The surface covered by this nanobody combines strands, their adjoining loops and one side of a helix, with aromatic, aliphatic and acidic side chains lying close together. It belongs to a HicB family antitoxin from a type II toxin-antitoxin system of Gammaproteobacteria. All structures and binding effects described here are computed, not measured.

Target sequence: MYDYAIRFEQDDSTPGVAVFCRDLPELNSYGDDKAHAIGEAVDAIESTLSLYVDQRREIPAASQAQPGERVIHLPAVTVAKIALWNEMVRRDMRKADLCRLLGIAQTQGDRLVDFLHNTKMEAMENALSALGLRLSVNIEAA

Starting nanobody: EVQLVESGGGLVQAGGSLRLSCVASGITIENAQIAWYRQPPGNERDWVATIVKVFKTYADSVKGRFTVSRDNAKNTLYLQMNSLEPEDTATYYCWDWKTRIWGQGTLVTVSS

Predicted starting complex, target first:
Amino acid sequence: MYDYAIRFEQDDSTPGVAVFCRDLPELNSYGDDKAHAIGEAVDAIESTLSLYVDQRREIPAASQAQPGERVIHLPAVTVAKIALWNEMVRRDMRKADLCRLLGIAQTQGDRLVDFLHNTKMEAMENALSALGLRLSVNIEAA
Amino acid sequence: EVQLVESGGGLVQAGGSLRLSCVASGITIENAQIAWYRQPPGNERDWVATIVKVFKTYADSVKGRFTVSRDNAKNTLYLQMNSLEPEDTATYYCWDWKTRIWGQGTLVTVSS
């Protein structure tokens, strides 16, 4: 589960709203108001997750939201990238190993775990399938 | 062009103090979301502290000992490190999360 909860903080000495995430303590974001901060939250989370990839760290699961927190729903492709990356970390698999397994160029393999790249879901399904994983999609009321 | 330059590292005895600097160019530190990270020898980079506006957050391992601050006029971020322990030995980096630019790092060695 990767629906991270964020909390908001404000201070009279500065306009705007700061954003923090208990599960991703490295995350730090700022918006003009809560609506703007929520709109920035996906980008802030994705930038933070990119750091985990650069450092070869497993991405933590989201904790249950606490009172006053807002749950951020990540794009399905982003969740697929988290799943792929974490499986690679668990198997001690490097990007080059994934590329060899899939028969793809290094740049294509890099994109599969690049949270800042627009990756097609089909590519994510193929990569996960090569690791014996199956994507299941559930649609819920917002 | 964004550039971050760390300085102030060195050799210090346990219990001592040290202040690191991170001079920014190409961004305005007041509006930036910059963090301190450290990389112990042979290990991965660990998050240390973040400042955005007036808000400061710290890793549990450094709370109460380290303080992050900035000087907007000098476009500089600081890390004040007190009560240093040998486990604090690392190369310290600053990182701008928006541009994903790292500084070159400054080495801190804490001897027992």

Numbering runs sequentially along each chain and follows no antibody scheme. In the starting model, the binder's CDR2 lies across the target's F20, N28 and Y30, while CDR3 and nearby framework residues meet the helix around target L51. Every replacement is made in the binder, and each round is built on and compared with the best design so far.

Round 1 makes F55L/T57I in CDR2. Binder F55 spreads over target E9, Q10, D11, A18 and F20, and binder T57 rests on the same F20. With these replacements, the complex is predicted to be much less stable. No reliable binding geometry emerges. Leucine may be unable to cover the area of a flat ring, although the bulkier isoleucine could also contribute.

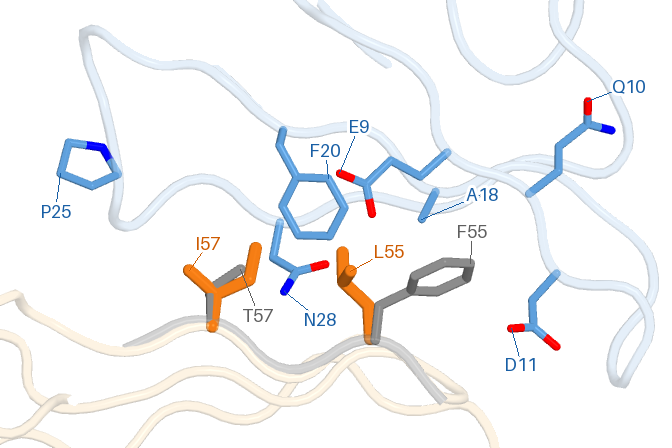
F55L/T57I laid onto the earlier pose near target E9, D11, A18 and F20, with old side chains gray, new ones orange and target residues blue. Only one of the repeated predictions is pictured each time, with dashes for its possible hydrogen bonds; only those that persist from model to model count as bonds in the text.

Round 2 tries V52F/F55M. Binder V52, also in CDR2, sits against target N28 and Y30, beside the patch under F55. The pair sharply reduces predicted affinity, and the binder's placement becomes uncertain. A ring may crowd a space that suits valine, while flexible methionine may be a poor substitute for phenylalanine.

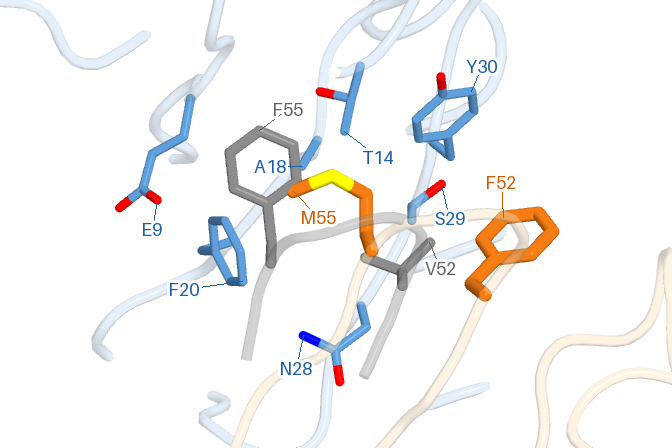
V52F/F55M with target A18, F20, N28 and Y30.

Round 3 introduces T50R/I51L in CDR2. Binder T50 touches target N28, whereas binder I51 has no persistent partner on the target. The model says the interface is greatly weakened, and it offers no dependable arrangement. Arginine is plausibly too long for this spot, even with the acidic target E26 nearby, but leucine might also disturb the binder's own packing.

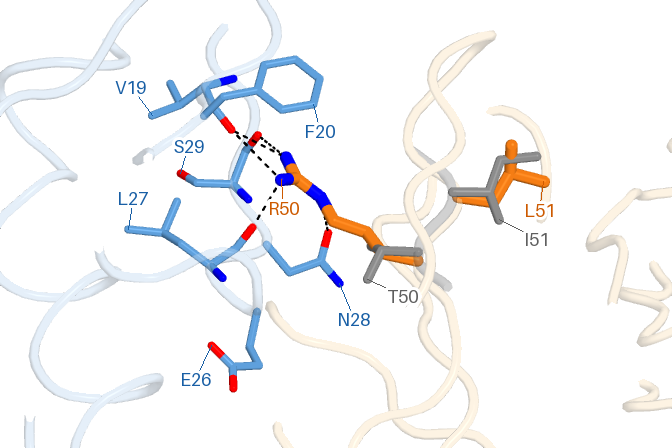
T50R/I51L near target E26, L27, N28 and S29.

Round 4 pairs V52L/R100L. V52 contacts target N28 and Y30, and binder R100, in CDR3, leans on target L116. This binder is expected to bind far more weakly than the best design so far. Its position is unresolved. Even one extra carbon at position 52 may matter, or the cost may come from losing arginine's reach and charge.

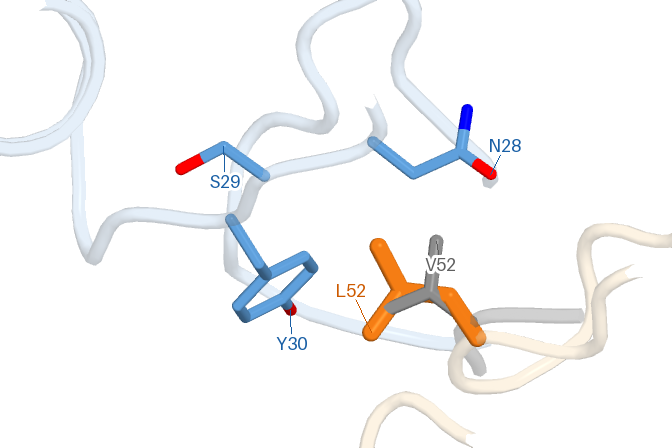
V52L beside target N28, S29 and Y30.

Round 5 turns to CDR1 with Q33E/I34M. Binder Q33 lies against target S29, and binder I34 makes no lasting contact. Once the binder acquires both, the complex is predicted to be more stable, so Q33E/I34M is carried forward.

E33 only grazes target N28 and Y30, and M34 has no steady contact. Elsewhere, binder F55 gains target Y30, and binder W97 gains target E26 and T48 while leaving A44. Binder R45 loses its backbone hydrogen bond to target Q55. The new side chains' contacts do not explain the gain, which may reflect a small resettling of the binder.

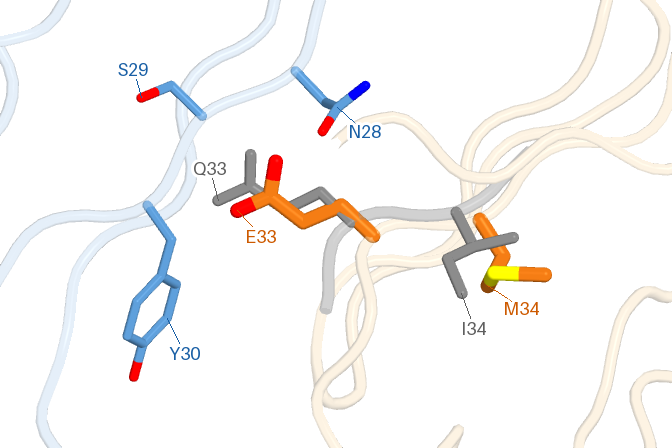
Q33E/I34M beside target N28, S29 and Y30.

Round 6 makes F55Y/R100W. In the current model, F55 covers target E9, Q10, D11, T14, A18, F20 and Y30. R100 touches target L116, forms a salt bridge with target D54, and hydrogen-bonds to target S50 and the backbone of target S47. The replacements lower predicted affinity severely, leaving no trustworthy model of the complex. Tryptophan cannot supply that salt bridge, and tyrosine's hydroxyl may be hard to accommodate, so either could be responsible.

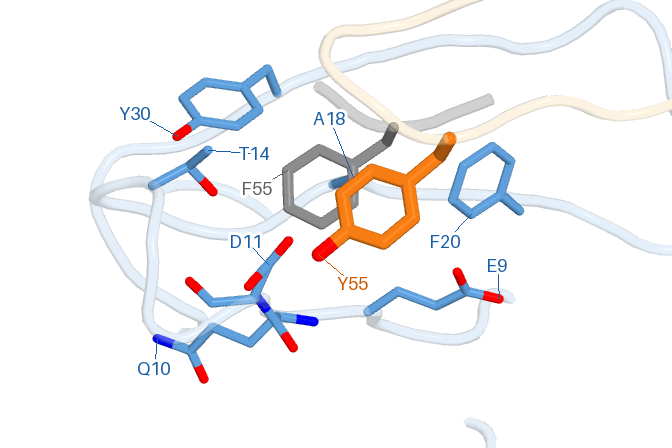
F55Y among target E9, D11, T14, A18, F20 and Y30.

Round 7 tries K53V/F55E. Binder K53, in CDR2, lies along target Y30, and F55 occupies its broad patch. According to the model, the interface becomes much weaker, with no well-defined docking. Glutamate would bring negative charge close to target E9 and D11 while giving up the ring, and valine may be too short to replace lysine's packing.

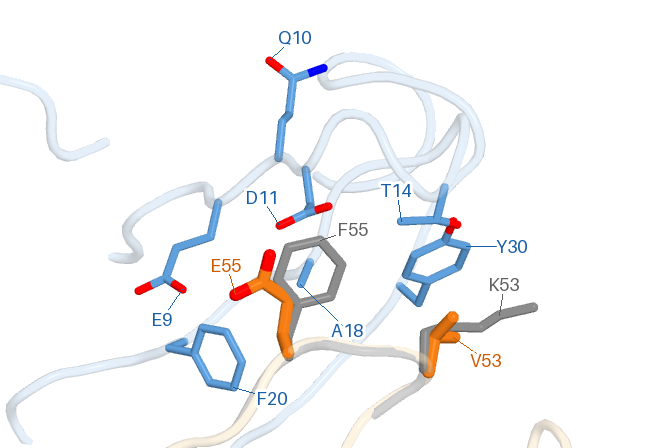
K53V/F55E laid onto the earlier pose near target E9, D11, F20 and Y30.

Round 8 introduces T50N/W97I. T50 touches target N28, and W97, in CDR3, spans target E26, N28, T48 and L51. The variant is predicted to bind about as strongly as the best design so far, and it is not carried forward.

Binder N50 keeps the N28 contact and adds a hydrogen bond to the backbone of target E26. The backbone of binder M34 also bonds to target N28, but binder I97 touches only N28. New polar contacts may be offsetting lost packing.

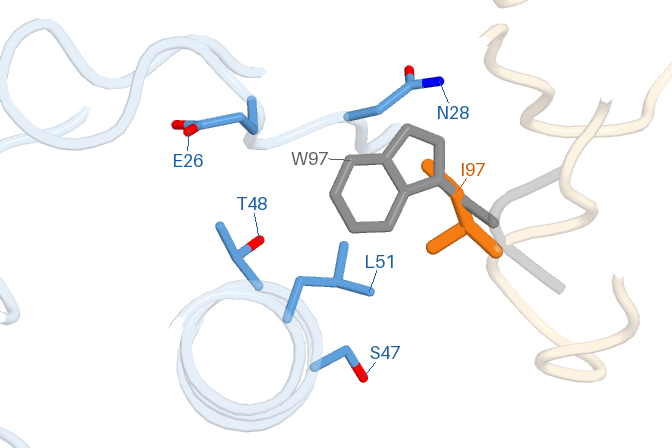
W97I with target E26, N28, T48 and L51.

Round 9 pairs V52G/F55M, at the residues covering target N28 and Y30 and the neighbouring A18 and F20 patch. With these changes, the complex is expected to be far less stable. The binder finds no convincing placement. Glycine removes valine's packing and probably loosens the loop, but F55M is shared with round 2 and could account for both results.

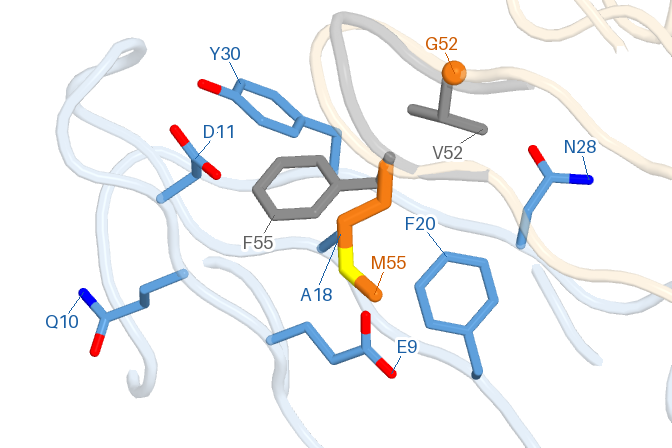
V52G/F55M laid onto the earlier pose near target A18, F20, N28 and Y30.

Round 10 makes T57V/W97N. T57 rests on target F20, while W97 reaches from target E26 and N28 to the helix. This combination greatly reduces predicted affinity, and no new contacts can be assigned with confidence. Valine has threonine's shape without its hydroxyl, which might support the loop. Asparagine surrenders much of tryptophan's surface, and the pair does not tell us which change matters.

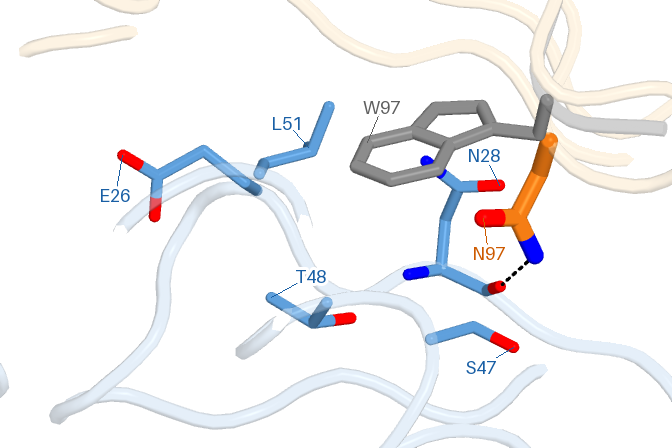
W97N near target E26, N28, T48 and L51.

Round 11 tries V52T/W97R, whose original side chains both touch target N28, with V52 also on Y30 and W97 also on E26, T48 and L51. The modelled interface weakens drastically, and its geometry is uncertain. Threonine puts a hydroxyl into a nonpolar contact, and arginine brings a charge near target L51. Either might be costly to shield from water.

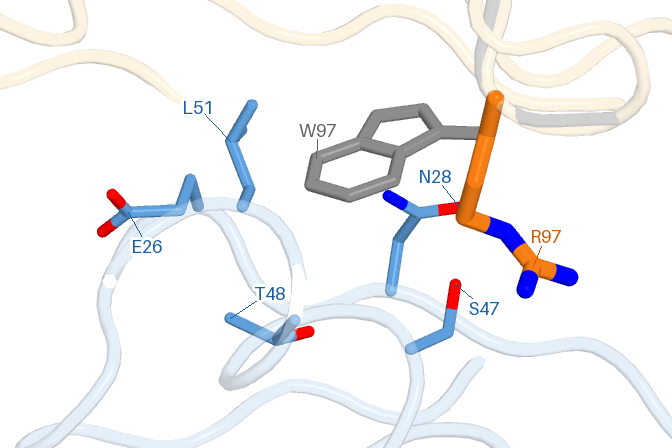
W97R laid onto the earlier pose near target E26, N28, T48 and L51.

Round 12 introduces V54S/F55P. Binder V54 touches target D11, next to the broad footprint of F55. Computed binding is much weaker than for the best design so far, with no credible orientation. Both side chains shrink, and proline restricts the backbone, so CDR2 may lose its shape as well as its packing.

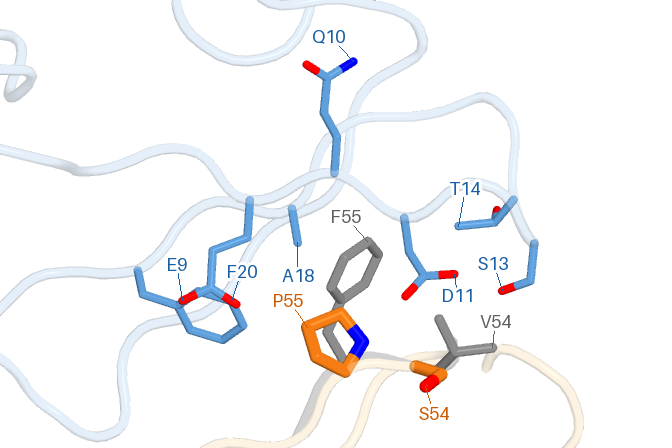
V54S/F55P laid onto the earlier pose near target D11, T14, A18 and F20.

Round 13 makes T50N/W97F. As before, T50 meets target N28, and W97 meets target E26, N28, T48 and L51. Given these replacements, the complex is predicted to be more stable, and they join Q33E/I34M in the best design so far.

N50 again touches target N28 and bonds to the E26 backbone, while binder F97 only brushes target N28 and T48. Binder E33 settles against N28, the M34 backbone bonds to it, and binder E44 reaches target Q55. F55 loses target T14. Comparison with round 8 shows that phenylalanine is preferred to isoleucine in this setting, though its sparse contacts do not explain why.

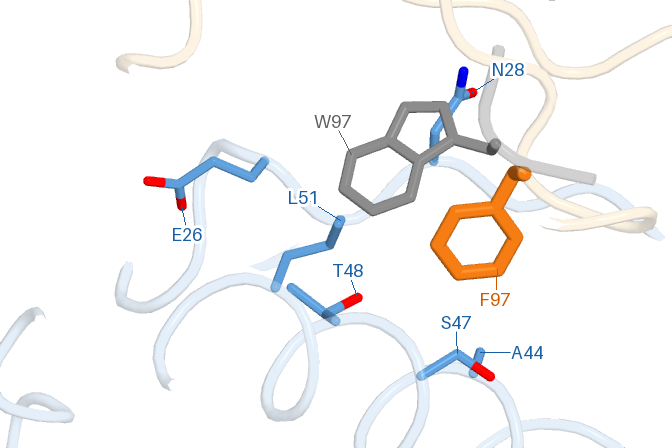
W97F with target E26, N28, T48 and L51.

Round 14 tries F55D/T57I. F55 covers target E9, Q10, D11, A18 and F20, and T57 shares F20. The pair causes a large drop in predicted affinity, and the model cannot place the binder reliably. Aspartate would remove the ring and face two target carboxylates. However, T57I also appears in round 1, so it remains a possible cause.

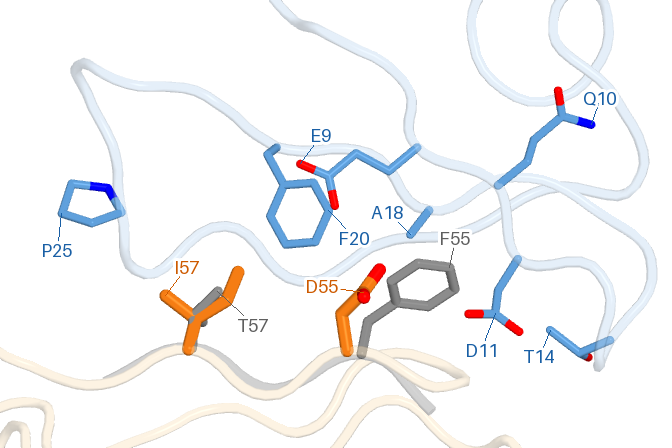
F55D/T57I laid onto the earlier pose near target E9, D11, A18 and F20.

Round 15 pairs K53L/F97N. K53 lies on target Y30, and F97 makes its light contacts with target N28 and T48. The model says the interface is strengthened, and both replacements are kept.

Binder L53 now nestles against target G16, V17 and A18 as well as Y30, a setting that suits a nonpolar side chain. Binder N97 hydrogen-bonds to the backbone of target N28, and N50 adds a bond to the backbone of target L27, while binder I51 loses a backbone bond to N28. Wider packing and added backbone recognition may both help. Asparagine at 97 also appears in round 10, so its presence alone does not decide the outcome.

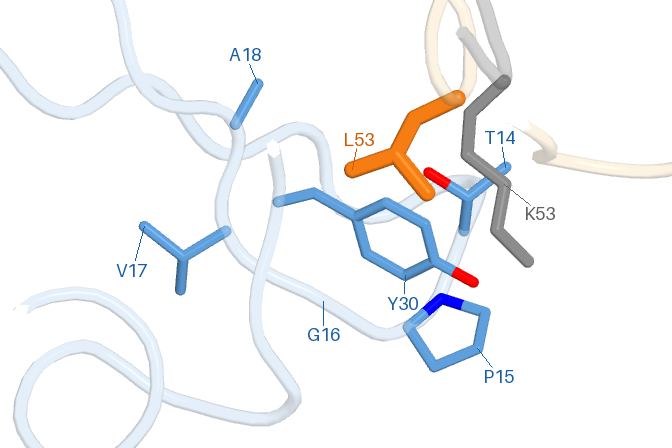
K53L against target G16, V17, A18 and Y30.

The best design overall carries Q33E/I34M/T50N/K53L/F97N, the last of these amounting to W97N relative to the start. It is predicted to bind far better than the starting nanobody, with a confidently modelled interface.

Final nanobody: EVQLVESGGGLVQAGGSLRLSCVASGITIENAEMAWYRQPPGNERDWVANIVLVFKTYADSVKGRFTVSRDNAKNTLYLQMNSLEPEDTATYYCWDNKTRIWGQGTLVTVSS

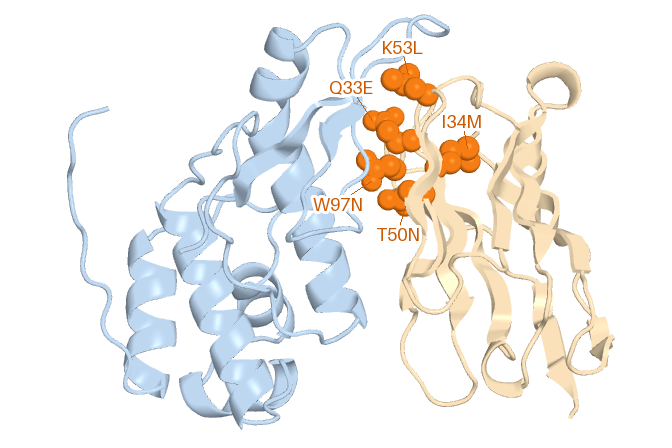
The whole final complex, with the target pale blue, the binder pale orange and side chains that differ from the start as orange spheres.

For this target, the predictions favor nonpolar CDR2 side chains over the patch around A18, F20 and Y30: phenylalanine at binder position 55, valine at 52 and 54, and leucine at 53, with threonine at 57 beside them. Along target E26 to N28, they favor compact hydrogen-bonding groups, with asparagines at binder positions 50 and 97 engaging the backbone and binder E33 and M34 meeting N28. Around these, binder W47 covers target P25 and E26, binder W95 covers target L51, and binder R100 reaches target L116.

The predictions argue against replacing binder F55, especially with an acid near target E9 and D11, and against altering V52, T57 or R100. Arginine at 50 or 97 also looks unpromising. Every variant with one of these changes fares much worse in the models, but each carries a second replacement, so the individual cautions remain inferences.